# A nanobody interface with an Asgard PqqD family protein

A phenylalanine was the only aromatic residue at the binding site on this target, a PqqD family protein from the Asgard group. It lay among helical, strand and loop residues that mixed nonpolar surface with both kinds of charge. Everything said here about binding, structures and outcomes alike, was computed rather than measured.

Target sequence: MDLDVRPIHSGQRVGLELSRRQIVLKNEEGDTKEVAPLVYVVWRKCNSENTVNDLIEYCVDRTRKSKEFISGIVFDILKDLKNTGFLEY

Starting nanobody: EVQLVESGGGLVQPGGSLRLSCAASGRTSRIVAMAWFRQAPGQEREFVAGINWIDDSTLYADSVRGRFTNSRDNSKNTLYLQMNSLRAEDTAVYYCAASKDPLKDVTDDPKYYQYWGQGTLVTVSS

Predicted structure:
Amino acid sequence: MDLDVRPIHSGQRVGLELSRRQIVLKNEEGDTKEVAPLVYVVWRKCNSENTVNDLIEYCVDRTRKSKEFISGIVFDILKDLKNTGFLEY
Amino acid sequence: EVQLVESGGGLVQPGGSLRLSCAASGRTSRIVAMAWFRQAPGQEREFVAGINWIDDSTLYADSVRGRFTNSRDNSKNTLYLQMNSLRAEDTAVYYCAASKDPLKDVTDDPKYYQYWGQGTLVTVSS
């Protein structure tokens, strides 16, 4: 994945699944998706201003996990959100 | 692939304490959550406690909140369950479970977890 790409999110938060602590997003096609809180934060930060590297560094700082581990997690998140219509890059 | 081995089960009196361990081995680098489930005879498997390994957030079933503490070794893929103030209704086979799916948070839904241990028996009896 190109670390200098600046992803932009699509859709909006429409709710919270309380029993499973998931945040519910809805894209412009009307599809809904339940996501973890960290996925929601990454998605919101895809505002055409943050690079993929910026997202990784933010998550490393927030979680205090290794950059190698977090990079893999962020790449998986971005790929899935794009493939399901919640992100462009 | 990922293998989970539970240990620490046994017989304990009501009000007593027990600590379970779950060691993860194999391809563990992408594990993002681990949890304990339990199953009593004739019952469905139920969620006990879980930890999100990305942000260390925890989730507990209401029935164990305040009595059980889920934790992990900072440097290892080992999950612990400290069980205090044990009751007869805590008697069950306890299973360790793990997930590599970063898109959802730790959850009480067993379908979220791809890897399961063989279980360890906890008996709480006078």

Numbering is sequential along each chain, not by an antibody scheme. Each candidate introduced changes into the incumbent, the best nanobody so far, and was compared with it.

## CDR2 and the target's Ser19 loop

L59R, in CDR2, gave a predicted gain and became the incumbent. Leu59 had made no stable contact, whereas the arginine hydrogen-bonded to the backbone of target Ser19. A long side chain ending in hydrogen-bond donors may have helped by reaching this loop.

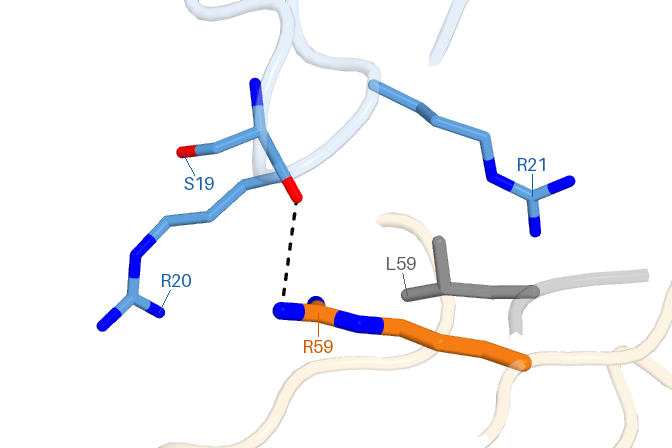
L59R near target Ser19, Arg20 and Arg21, with the old side chain gray, the new one orange and target residues blue. Throughout, dashed lines are the polar contacts of just the one model drawn; the text follows the consensus of the predictions, so the two can differ.

R59K/T107L made no appreciable predicted difference and was not kept. Lysine preserved the bond to target Ser19, while Leu107 in CDR3 lost the threonine's hydrogen bond to target Arg20. New contacts from the binder's Asp105 to target Gln22 and Ala36 may have compensated.

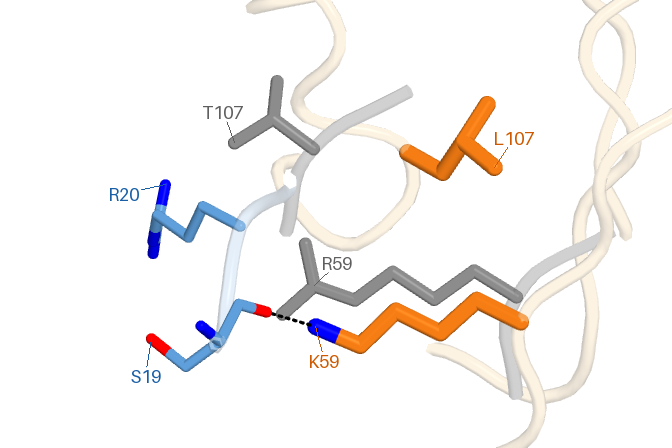
R59K/T107L beside target Ser19 and Arg20.

## The target's helices and the CDR3 contacts

R30P/I54T/D56E produced a predicted loss, with no reliable binding geometry. In the incumbent, CDR1's Arg30 had contacted target Gly72 and formed a salt bridge with Asp76. In CDR2, Ile54 had rested against target Phe69, and Asp56 had paired with target Lys65. Proline removed a charge, threonine reduced nonpolar surface and glutamate lengthened an acid, so any could have contributed.

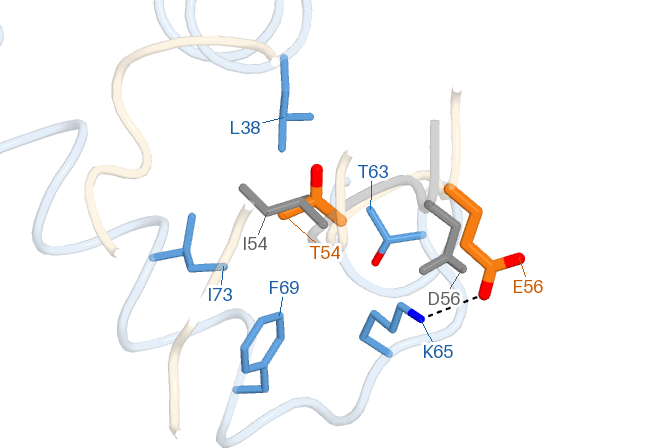
I54T and D56E near target Lys65, Phe69 and Ile73.

With D56N/K104P/D105S, the predicted loss was large and the complex could not be modelled reliably. The binder's Asp56 and Asp105 had formed salt bridges with target Lys65 and Arg21, respectively, and both became neutral. Lys104 had only grazed the target, but proline there may have distorted CDR3.

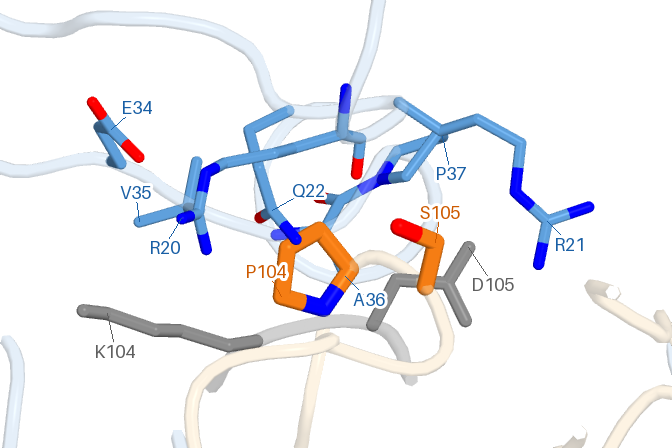
K104P and D105S, laid onto the incumbent's pose, near target Arg21, Gln22 and Ala36.

K104R/V106K, both in CDR3, brought a predicted gain and was carried forward. Arg104 remained as peripheral as the lysine, but Lys106 lay against target Arg20, which valine had scarcely reached. The backbone of the binder's Trp53 also gained a hydrogen bond to target Lys65. These contacts may have outweighed a new like-charge approach between the binder's Arg59 and target Arg20.

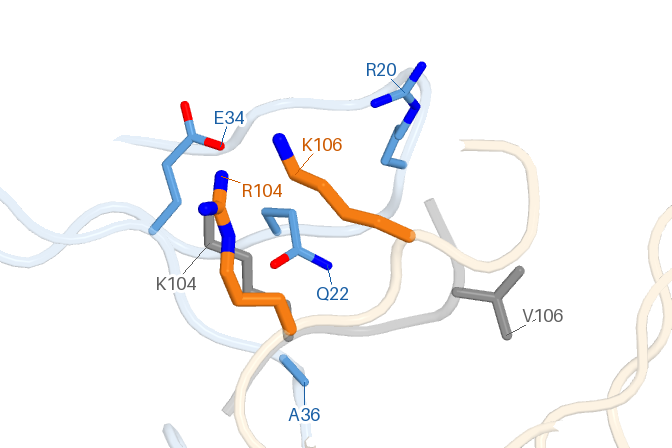
K104R/V106K near target Arg20, Gln22 and Glu34.

D105G resulted in a predicted loss. The aspartate had formed a salt bridge with target Arg21 and a backbone hydrogen bond to Gln22, whereas glycine only brushed target Gln22 and Ala36. Those polar contacts apparently mattered in this incumbent.

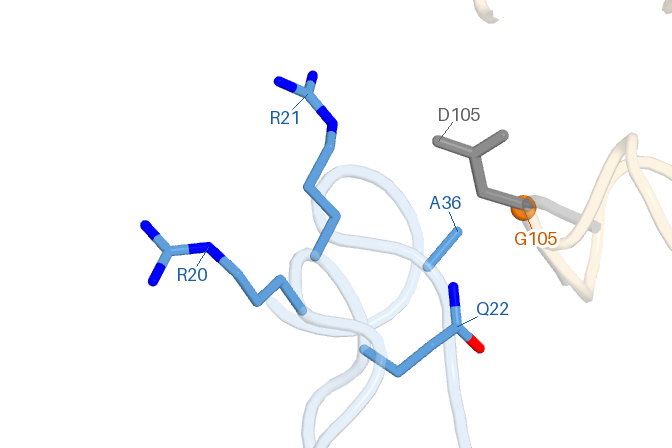
D105G beside target Arg21, Gln22 and Ala36.

A large predicted loss followed R59L/P102V, which yielded no dependable model of the complex. Arg59 had been close to target Arg20 and Arg21, so its removal should, if anything, have eased repulsion. Pro102 had packed against target Ile73, and its rigid ring may have shaped CDR3, although this change was not isolated.

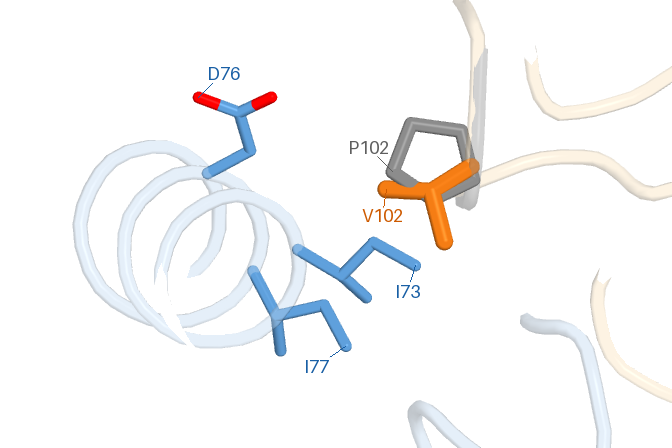
P102V near target Ile73, Asp76 and Ile77.

R59K/L103P likewise gave a large predicted loss and an uncertain placement. Lysine conserved the charge at position 59 and had been tolerated earlier, making Pro103 the likelier cause. Leu103 had packed against target Ile77 and Asp80 and shared a main-chain hydrogen bond with Ala36. Proline offers less reach and has no backbone NH to donate.

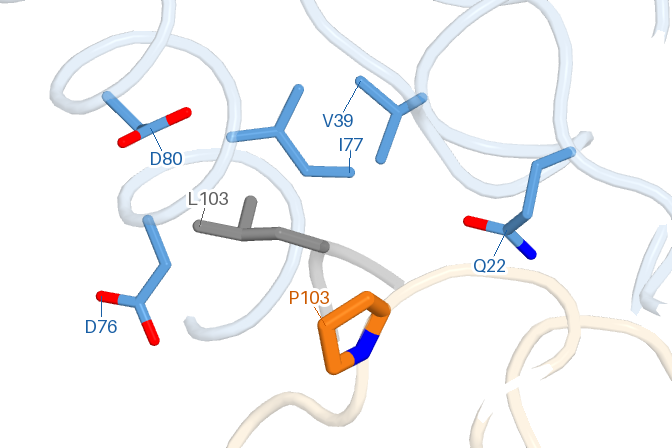
L103P, laid onto the incumbent's pose, near target Val39, Ile77 and Asp80.

K106D left the prediction essentially unchanged and was not adopted. The lysine's packing against target Arg20 gave way to a hydrogen bond with Gln22. The binder's Arg104 also bonded to the backbone of target Glu34, and its Arg59 no longer crowded target Arg20. Either charge seemed acceptable at position 106.

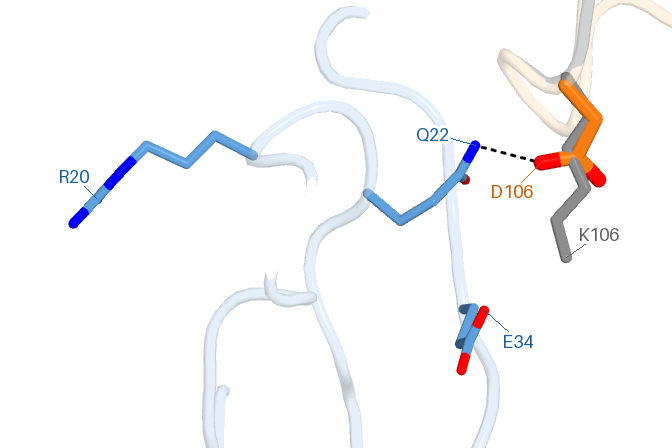
K106D among target Arg20, Gln22 and Glu34.

L103I delivered a predicted gain and became the incumbent. Isoleucine kept the main-chain bond to target Ala36 and the packing against Ile77 and Asp80, so the contacts did not explain the result. Its branching next to the backbone may have improved the fit or steadied the loop.

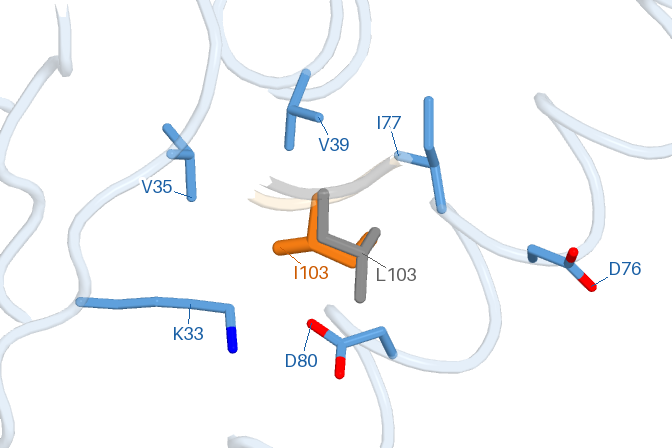
L103I near target Val39, Ile77 and Asp80.

## The Phe69–Ile73 patch and the Gln22 strand

I31V/V32I/I54S caused a large predicted loss, leaving the nanobody without a credible placement. In CDR1, Ile31 had only skimmed target Phe69, but Val32 had joined CDR2's Ile54 in covering target Phe69 and Ile73. A small polar serine could have uncovered this patch, and a larger residue at 32 could have crowded it.

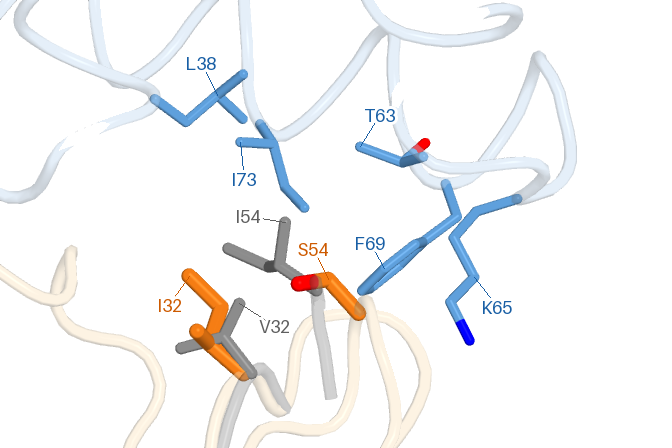
I54S and V32I, laid onto the incumbent's pose, near target Phe69 and Ile73.

D105G, now tested alongside Ile103, was neutral in the prediction and was not kept. It again removed the salt bridge to target Arg21 and the backbone bond to Gln22. The contacts did not show why this no longer carried a cost, but the aspartate's value appeared to depend on context.

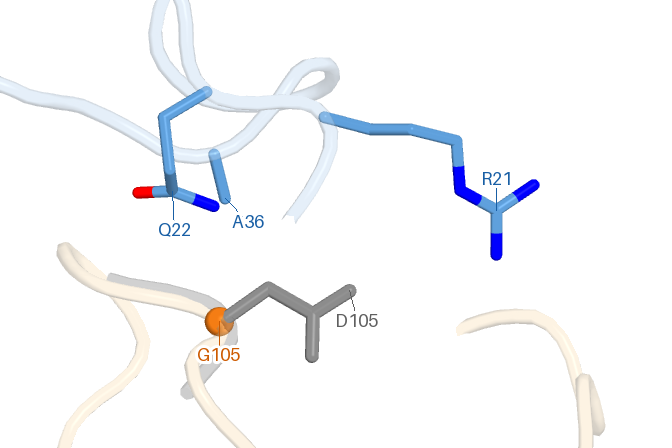
D105G near target Arg21, Gln22 and Ala36.

W53L/D105G/P110E emerged as a predicted gain, and all three changes were carried forward. Leu53 in CDR2, like the tryptophan, only grazed target Lys65 and Phe69, and position 110 in CDR3 made no stable contact either way. Gly105 gave up the aspartate's interactions, but the backbone of neighbouring Arg104 now bonded to target Gln22. Since D105G alone had been neutral, the gain probably required at least one of the other changes.

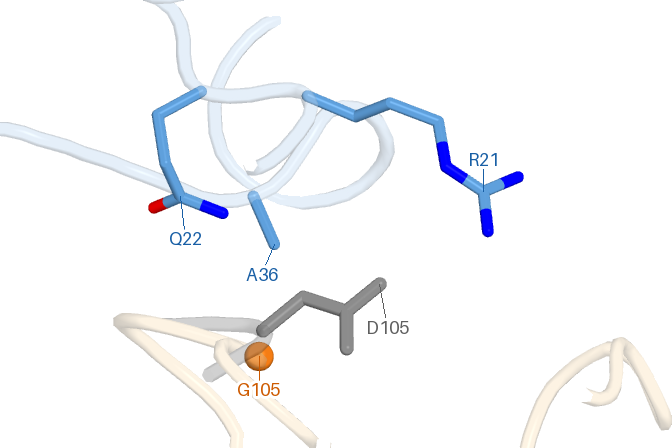
D105G next to target Arg21, Gln22 and Ala36.

V32M alone led to a large predicted loss, and no trustworthy arrangement of the complex was found. Valine had sat against target Phe69 and Ile73. Methionine is also nonpolar but longer, suggesting that size limited this position.

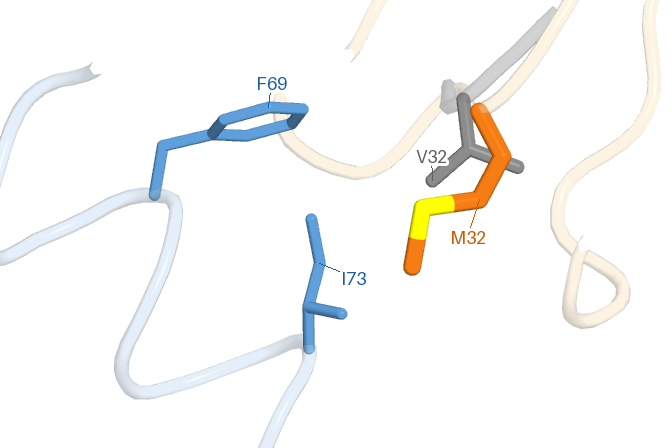
V32M, laid onto the incumbent's pose, beside target Phe69 and Ile73.

For I103R/R104H, the outcome was a large predicted loss. Arg103 kept the main-chain bond to target Ala36 and added a salt bridge with Asp80, but lost the packing against Ile77. His104 lost the backbone bond to target Gln22. Neither the salt bridge nor new packing of the binder's Pro102 on target Ile73 and Asp76 made up the difference, perhaps because position 103 needed a nonpolar side chain.

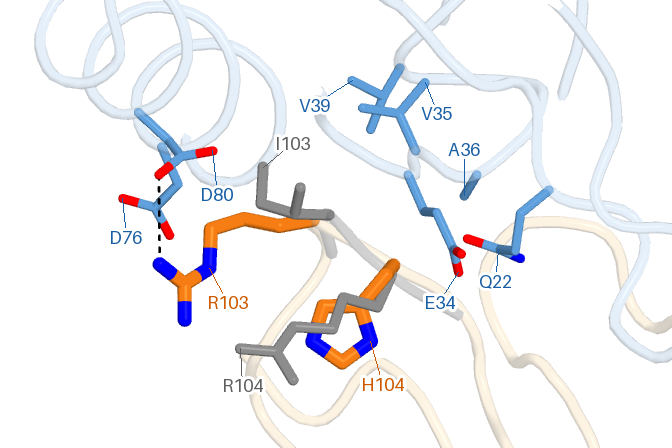
I103R/R104H near target Gln22, Ala36 and Asp80.

S29G/L53T/I54L also incurred a large predicted loss. Gly29 in CDR1 lost a slight contact with target Phe69, while the backbone of Thr53 gained a hydrogen bond to target Lys65. Leu54 still met target Phe69 but no longer Ile73, and the binder's Val32 lost its packing on Phe69. Although the binder's Pro102 gained contact with Ile73, poorer coverage of the patch was a plausible cause.

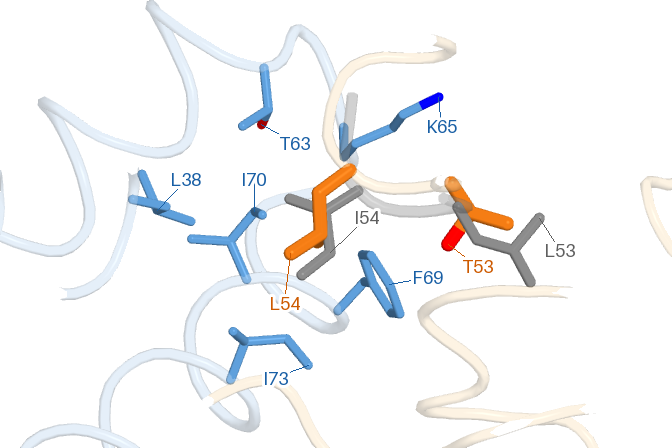
I54L and L53T near target Lys65, Phe69 and Ile73.

## The edge of the interface

R59L/Q114N produced neither a predicted gain nor a loss, and the incumbent stayed. Leu59 gave up the bond to target Ser19, and the binder's Lys106 lost its packing on target Arg20. Position 114 in CDR3 had no stable contact before or after. Arg59 therefore seemed dispensable by this stage, which also pointed to P102V in the earlier R59L/P102V loss.

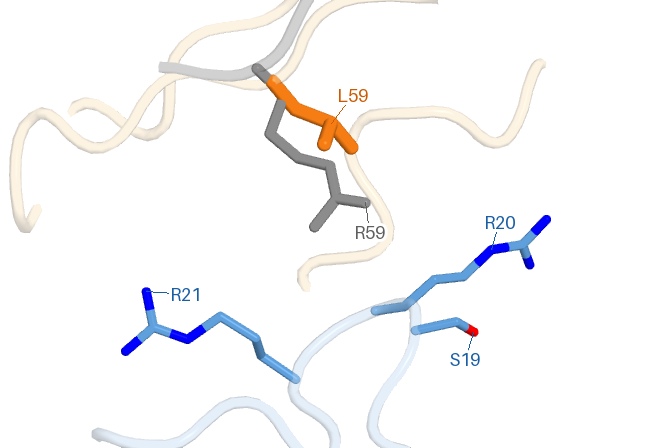
R59L beside target Ser19, Arg20 and Arg21.

## The complete interface

The best design carried W53L/L59R/L103I/K104R/D105G/V106K/P110E. It showed a large predicted gain over the starting nanobody, with a confidently modelled interface.

Final nanobody: EVQLVESGGGLVQPGGSLRLSCAASGRTSRIVAMAWFRQAPGQEREFVAGINLIDDSTRYADSVRGRFTNSRDNSKNTLYLQMNSLRAEDTAVYYCAASKDPIRGKTDDEKYYQYWGQGTLVTVSS

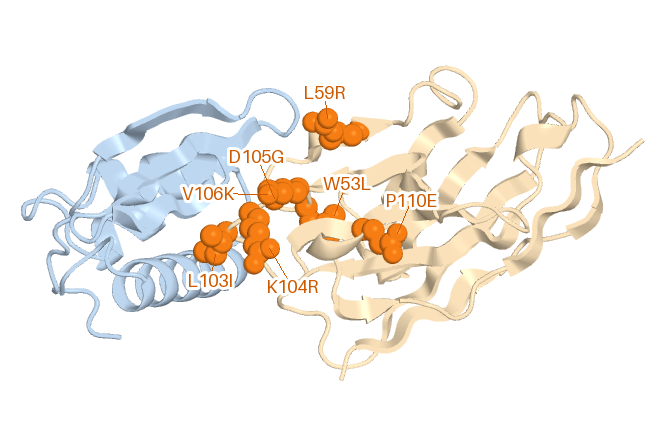
The final complex, with the target pale blue, the binder pale orange and side chains that differ from the start shown as orange spheres.

The predictions favored closely fitted nonpolar side chains against the target's helices. The binder's Val32 and Ile54 covered target Phe69 and Ile73, while Ile103 packed against target Ile77 and Asp80 and paired its backbone with Ala36. Isoleucine was preferred to leucine at 103, and keeping proline at 102 appeared advisable.

Around this core, the favored design matched the target's charges: Arg30 met target Asp76, Asp56 met target Lys65, Lys106 met target Glu34, and Asp108 and Asp109 met target Arg20. None of these pairs was shown to be essential on its own. Binder positions 59, 105 and 106 were more permissive, depending on context.

The predictions argued against a longer side chain at binder position 32. They also disfavored replacing Ile54 or placing proline or arginine at 103, although those changes were only tested in combination. Preserving the nonpolar fit appeared more valuable than adding a polar contact.